# A nanobody against a nuclear transport factor 2 family protein

The surface that this nanobody covers is built from helices, neighboring strands and a short loop, and it mixes nonpolar side chains with charged ones. It belongs to a nuclear transport factor 2 family protein from Alphaproteobacteria, of which the sequence here may be a single domain. All structures are computed models, so every effect on binding is a prediction rather than a measurement.

Target sequence: MSTQDPVDVVRAILATPTDLDTVSRLVAEDATYVSLNYDNPDLKKLMPWCGTGHGAKSIVDTFVKVGRFWKVQAFEMLDVFGSGENVAVFSRFTYTSTKVGRTVTTPFAILAKVTNGKLAYMQFMEDTFATAMSFRTKGVWHFESDPDGGEVTVGTEDA

Starting nanobody: QVQLVESGGGLVQAGGTLKLSCAASGSDNEFELMAWYRQAPGKQRELVASIFDSGFTFYADSVKGRFTISKDNAENTLYLRMNSLKPEDTAVYYCKAIESLGFGGSEYWGQGTQVTVSS

In silico complex, binder last:
């Protein structure tokens, strides 16, 4: 029975997240992986890896797709700590869109749960507004978010 | 160009010891993961042991307690000390390295070194 530190397990998965041999050793067979949101159909149109998956292959497939959509300029593990089975990551990445060429830097956060030396749960969260903007070339969103009635627009008509 | 060159293989009696080396050249980058794989004739290549840049290690169940993976960062060399060798350890042993330059980053393989364990 492995008693490996949960923080070490999460760090190892994130060090080589596309290496199935390594990830499979560290991830429980029925582990839950949540990429960004549990279920968000509009986000999934932009980021096909969005949603809930299971097992090591779901993690590997997610990061393989991420590497197709972005060139990773930086992936910085800043604050990583654990309590019991829980691991928290508060960190930062910088991606450049492979299609559009726009660069974005955003914080990311992870909640993970590790039992008996294997990942049982992990959710990867980021500022998806920021990463989605790295894919935009044109268009305008209109928002009525201001309770005082102000109009808010984001983007350009002719981008 | 990154190159990985294995050495240290050979013929050894059951119960014997070998130490494999893998010298990495042609890269200014550190590797996030280095690993040893092996392939016996007619079988699929299998992971034997791996070591992360952090020093974190993994071993296949079949080699736990007998094999030790290590690396020398100053010499950019990966090692595998193999004790208590068995005939079923007979295989070509390959070195693998993965760079830290992103999720679509490069993985590199050596040409392999033969280990033959006679009964």

Numbering runs sequentially along each chain and follows no antibody scheme. Every mutation is in the binder and is made on the reference, the best design so far.

## Round 1: F103→L

F103, in the binder's CDR3 loop, rests against target P17, F63, V66, V72, F75 and Y95, and its backbone hydrogen-bonds to T18. Replacing it with leucine is predicted to diminish binding sharply. The variant has no reliable modeled placement, but a plausible reason is that leucine, though hydrophobic, lacks the ring's reach and flat face.

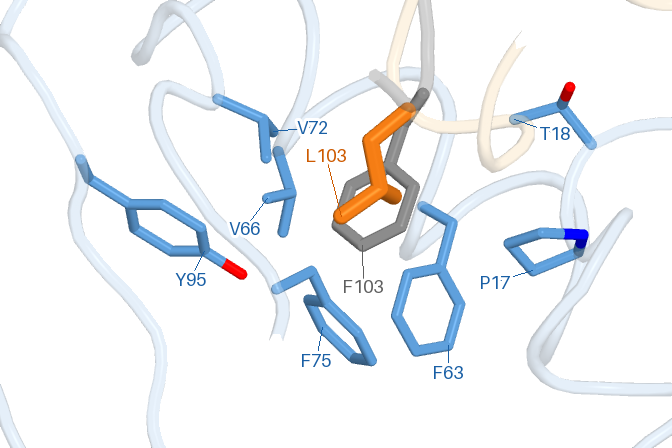
F103→L, with the old side chain in gray, the new one in orange, and target P17, T18, F63, V66, V72, F75 and Y95 in blue. In every panel, a dashed line is a polar contact in that particular model; a bond that most other predictions lack is treated as absent in the text.

## Round 2: F103→G and S106→E

Glycine removes the same ring from its nonpolar surroundings, while glutamate replaces binder S106, which has no lasting contact with the target. The pair comes out behind in the prediction. Its binding geometry is uncertain. Losing the ring is the likely cost, although the two effects cannot be separated.

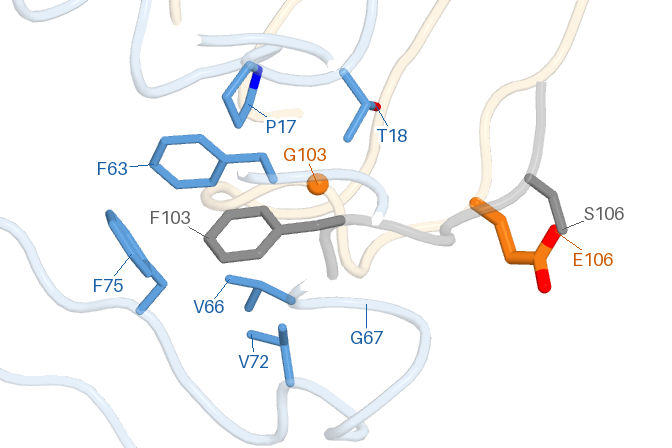
F103→G and S106→E, shown with target residues including P17, F63, V66 and V72.

## Round 3: F103→A

Alanine leaves only a methyl group where F103 reaches target F63, V66 and their neighbors. Predicted binding is greatly reduced. No dependable complex emerges, presumably because so small a side chain leaves the hydrophobic patch uncovered.

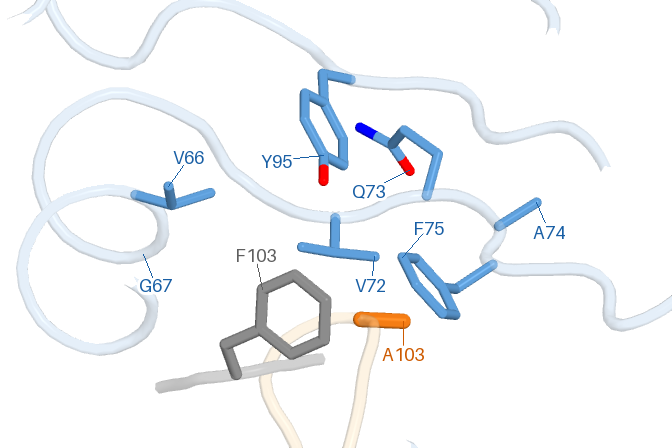
F103→A overlaid on the reference pose, near target V66, V72, F75 and Y95.

## Round 4: I98→A

Binder I98, also in CDR3, lies against T16 and D19 of the target loop. Shortening it to alanine is predicted to be strongly deleterious. The model cannot place this variant with confidence, which suggests that isoleucine's bulk helps seat the binder on the loop.

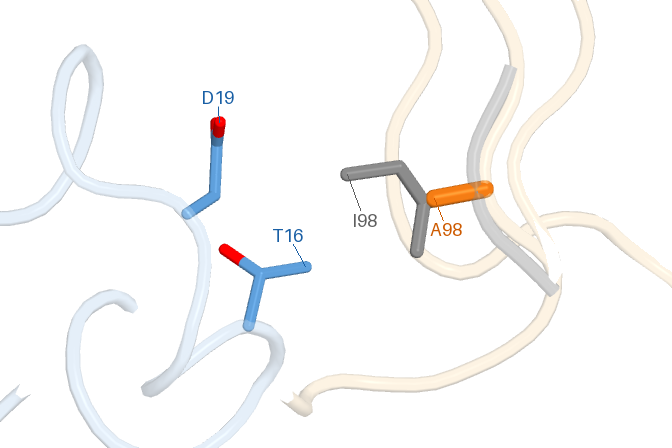
I98→A overlaid on the reference pose, beside target T16 and D19.

## Round 5: F58→W and G102→F

In CDR2, F58 contacts target R25 and L26; in CDR3, G102 only grazes target V72. Enlarging both is predicted to boost binding, and the double mutant becomes the reference.

W58 keeps only the contact with R25, while F102 nestles among target L14, P17, F63, F75, F108 and F124. Elsewhere, binder E32, L101 and F103 gain target A15, V72 and G67, respectively. Binder L47 and Y59 let go of R25, and F103 gives up F75. Burying a new ring is the most apparent explanation, but neither mutation is tested alone.

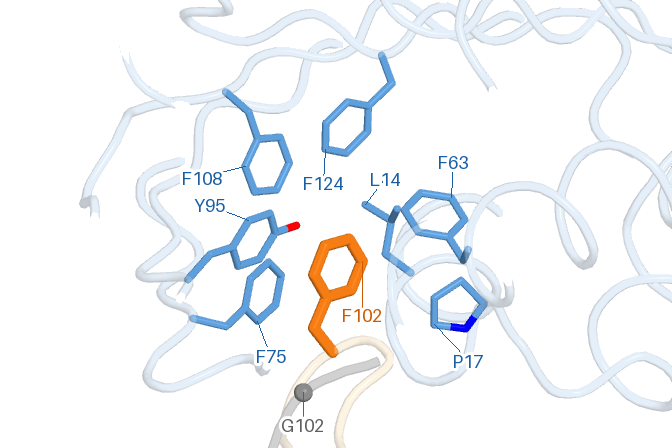
G102→F, with the earlier binder overlaid on the new pose, among target residues including L14, F63, F75 and F124.

## Round 6: F103→L

With F102 beside it, binder F103 now touches target P17, F63, V66, G67, V72 and Y95. Leucine in this setting is inferior by the score. It retains most of these partners but misses G67 and Y95, and binder F52 and L101 lose target A15 and V72. The penalty is milder than in round 1, perhaps because F102 supplies another anchor.

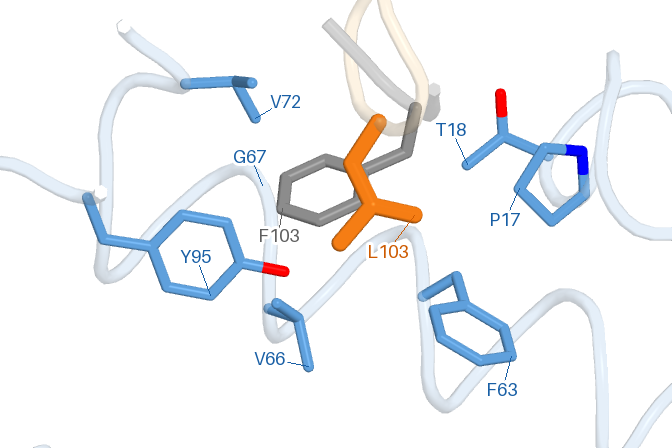
F103→L among target residues including F63, V66, G67, V72 and Y95.

## Round 7: F103→Y

Tyrosine adds a hydroxyl to the ring that sits against target F63, V66 and V72. The variant comes out behind in the prediction. Y103 makes no persistent contact, and binder L101 parts from V72. An aromatic ring is apparently not enough: the polar tip may be hard to accommodate in this nonpolar site.

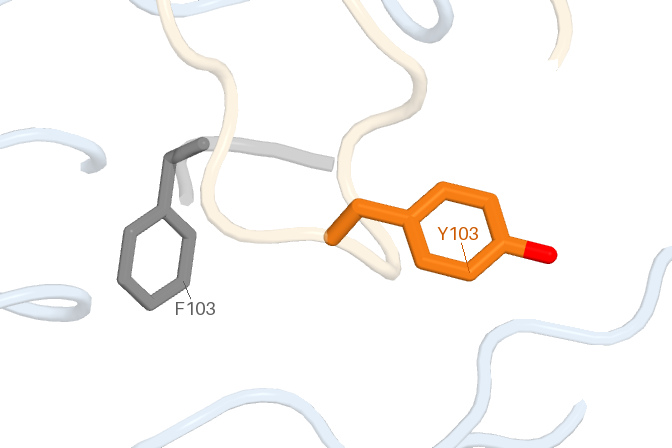
F103→Y, with the earlier binder overlaid on the new pose and no target residues drawn.

## Round 8: L101→M

Binder L101 leans on target V72. Exchanging it for the longer, more flexible methionine is predicted to be deleterious. M101 merely brushes target A15, and binder F102 loses target L14 and P17. Leucine's branched shape may help hold the adjacent ring in position.

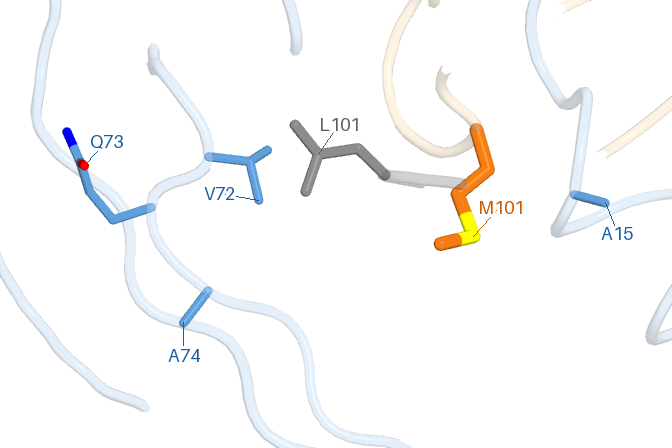
L101→M with target A15, V72, Q73 and A74.

## Round 9: F102→L

Leucine replaces the binder ring that contacts target L14, P17, F63, F75, F108 and F124. Predicted binding is reduced. L102 reaches only P17 and F75; meanwhile binder S100 gains a hydrogen bond to the backbone of target A15, and binder F52 loses touch with that residue. Leucine probably underfills the pocket, which supports a role for F102 in round 5.

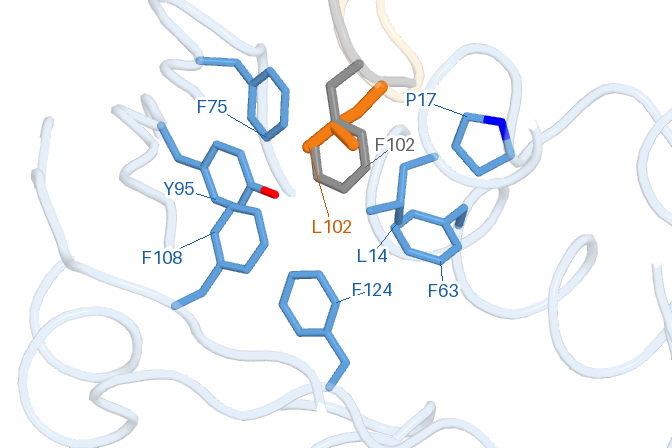
F102→L among target residues including L14, P17, F63, F75 and F124.

## Round 10: I98→N

Asparagine puts a polar amide of similar size where I98 meets target T16 and D19. The design is far inferior by the score, and its modeled pose is unreliable. Taken with the alanine variant, this suggests that the position needs nonpolar bulk, even though its target partners are polar.

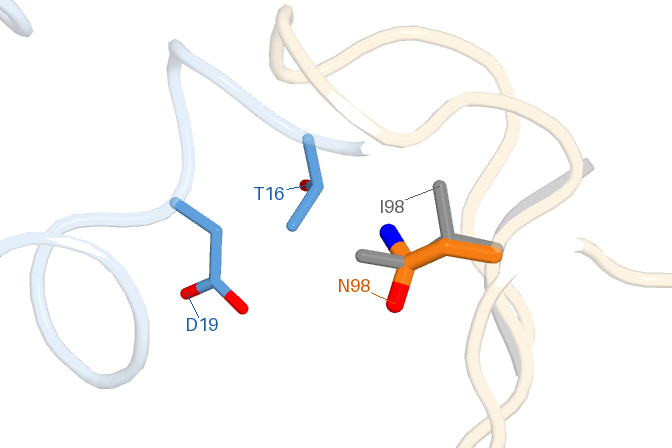
I98→N overlaid on the reference pose, beside target T16 and D19.

## Round 11: F52→V and F102→V

F52 in CDR2 covers target A12, A15 and T22, while binder F102 occupies the pocket around target F63 and F75. Turning both into valine is predicted to diminish binding severely. There is no trustworthy complex to inspect. Short side chains probably leave gaps at both sites, though each one's share is unknown.

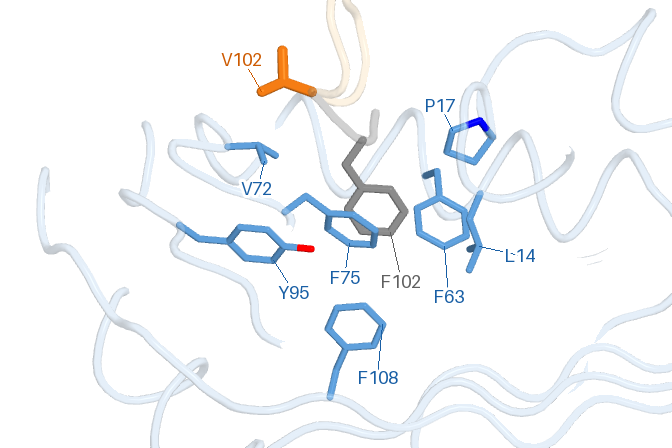
F102→V with target residues including L14, P17, F63 and F75.

## Round 12: F103→P

Proline takes the place of the ring lying on target F63, V66, V72 and Y95. This variant comes out far behind in the prediction and finds no convincing placement. Besides removing aromatic surface, proline restricts the backbone and may distort CDR3.

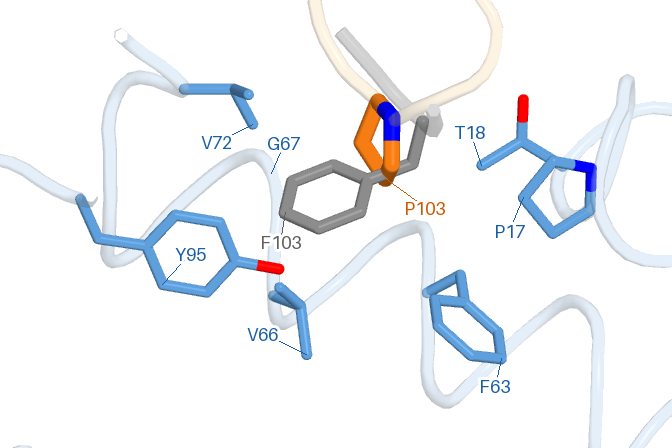
F103→P with target residues including P17, F63, V66 and Y95.

## Round 13: E32→D and F102→L

E32 in CDR1 touches target A15, and binder F102 fills the pocket lined by target L14, F108 and F124. Shrinking both is predicted to be deleterious. D32 hardly reaches A15, and L102 contacts only target P17, F63 and F75. Because F102→L already reduces predicted binding alone, aspartate's effect remains unclear.

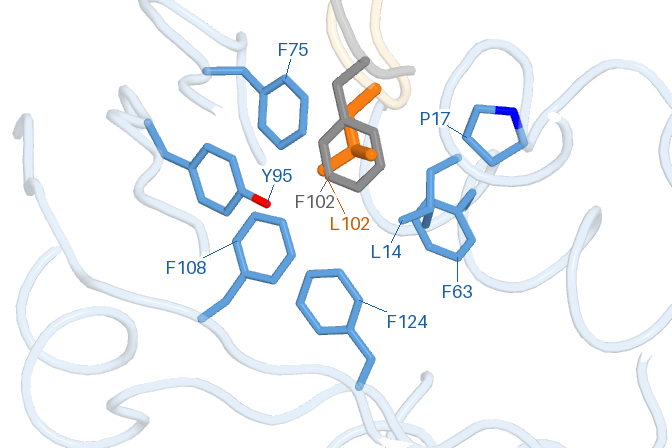
F102→L with target residues including P17, F63, F75 and F108.

## Round 14: F52→I and L101→N

Binder F52 lies across target A12, A15 and T22, and binder L101 meets target V72. With isoleucine and asparagine in their places, predicted binding is reduced. I52 trades T22 for target R11, while N101 has no stable partner. Either the altered fit on the helix or the lost nonpolar contact could be responsible.

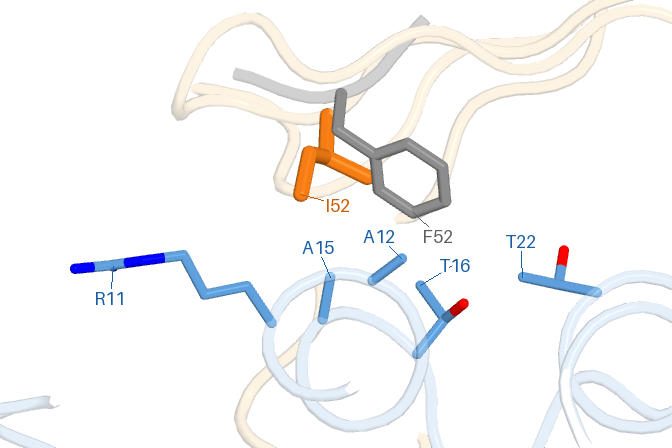
F52→I with target R11, A12, A15, T16 and T22.

## Round 15: L101→F

Phenylalanine adds bulk where L101 rests on target V72. The result is inferior by the score. F101 touches target P17, T18 and V72, but binder F102 shifts toward V72 and away from target L14, P17 and F63. The new ring seems to gain its contacts at its neighbor's expense.

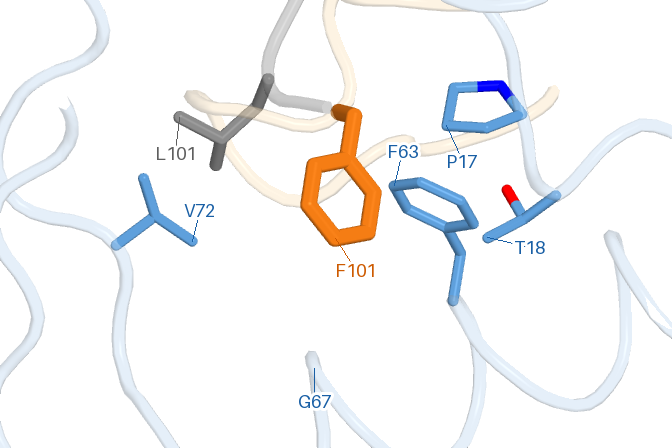
L101→F, with the earlier binder overlaid on the new pose, near target P17, T18, F63, G67 and V72.

## Round 16: G104→V

Binder G104 just skims target V72. Giving it a valine side chain is predicted to diminish binding. V104 engages V72 no more than glycine does. Binder F103 gains target F124, but F102 again exchanges target L14, P17 and F63 for V72. Branching close to the backbone may reshape the loop while offering little in return.

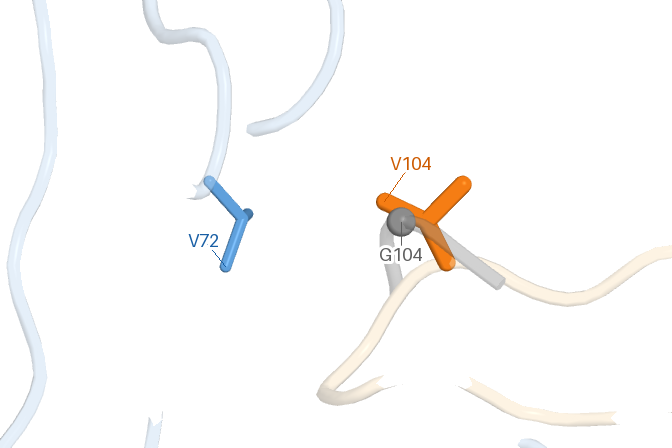
G104→V beside target V72.

## Round 17: E32→S

Serine replaces the long, charged binder glutamate that touches target A15. Predicted binding is greatly improved, and this design becomes the reference.

S32 stays against A15 and hydrogen-bonds to its backbone. Binder L47 regains target R25, while binder F52 loses A15. A small hydroxyl group plausibly suits this close approach, and removing a negative charge may also help on a target that carries D19 and D21 in the site.

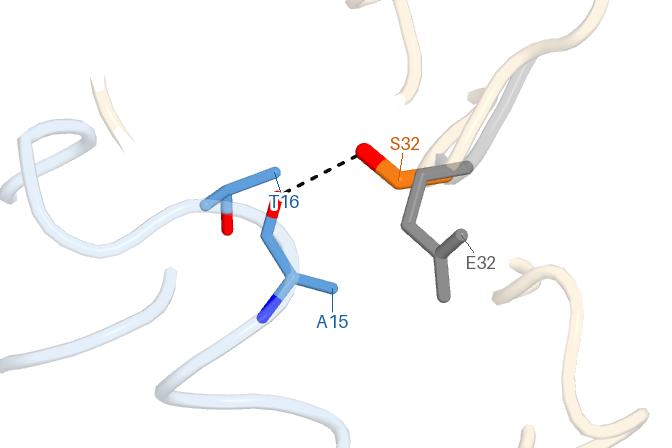
E32→S beside target A15 and T16.

## Round 18: G104→D

G104 still makes only glancing contact with target V72. Aspartate here comes out ahead in the prediction and is carried forward.

D104 lies against target K71 and V72 and hydrogen-bonds to the V72 backbone. Binder L101 gains target F75, and F103 gains target W70. The hydrogen bond to the target A15 backbone passes from binder S32 to S100, so serine's benefit at 32 may not depend on that bond. Unlike valine, aspartate can accept a hydrogen bond from the strand, which likely steadies CDR3; the positive charge of K71 may help too.

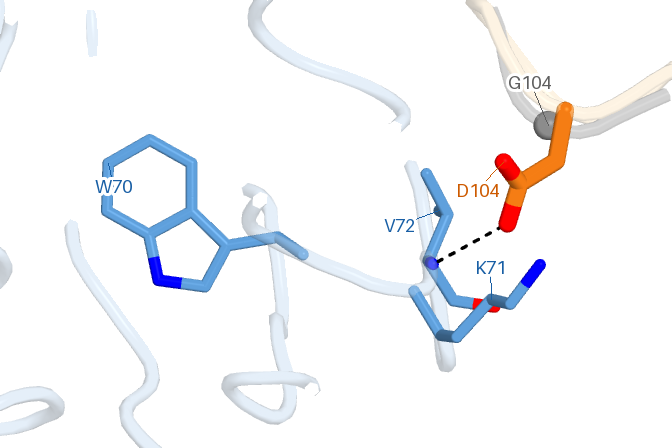
G104→D with target W70, K71 and V72.

## The final design

The best design overall carries E32→S, F58→W, G102→F and G104→D. It is far superior to the starting nanobody by the score, and its interface is modeled with confidence.

Final nanobody: QVQLVESGGGLVQAGGTLKLSCAASGSDNEFSLMAWYRQAPGKQRELVASIFDSGFTWYADSVKGRFTISKDNAENTLYLRMNSLKPEDTAVYYCKAIESLFFDGSEYWGQGTQVTVSS

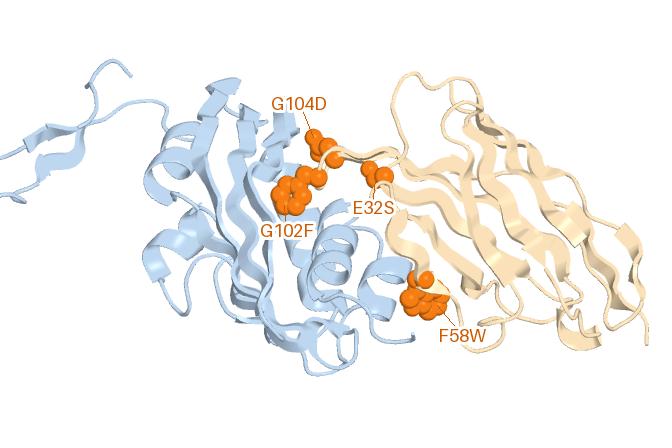
The whole final complex, with the target in pale blue, the binder in pale orange and the side chains that differ from the start as orange spheres.

## What this target wants from a binder

The predictions favor phenylalanine at both binder positions 102 and 103, covering the hydrophobic surface around target F63, V66, V72 and F75. They also favor isoleucine at 98, against target T16 and D19, and leucine at 101, which appears to leave F102 well seated.

Around this core, they favor short polar side chains near the target backbone: serine at binder position 32 beside A15, and aspartate at 104 beside K71 and V72.

The CDR2 aromatics F52, F56 and W58 cover the target's first helices, although none is tested by a single mutation. Binder Y37 hydrogen-bonds to target D21, and binder K96 forms a salt bridge with target D19. These contacts are untested too, as is the possible repulsion between binder E107 and D19.

The predictions argue against smaller residues at 102 or 103, tyrosine or proline at 103, alanine or asparagine at 98, methionine or phenylalanine at 101, and valine at 104. Extra hydrophobic bulk appears useful where it fills a pocket, and costly where it displaces a ring that already fits.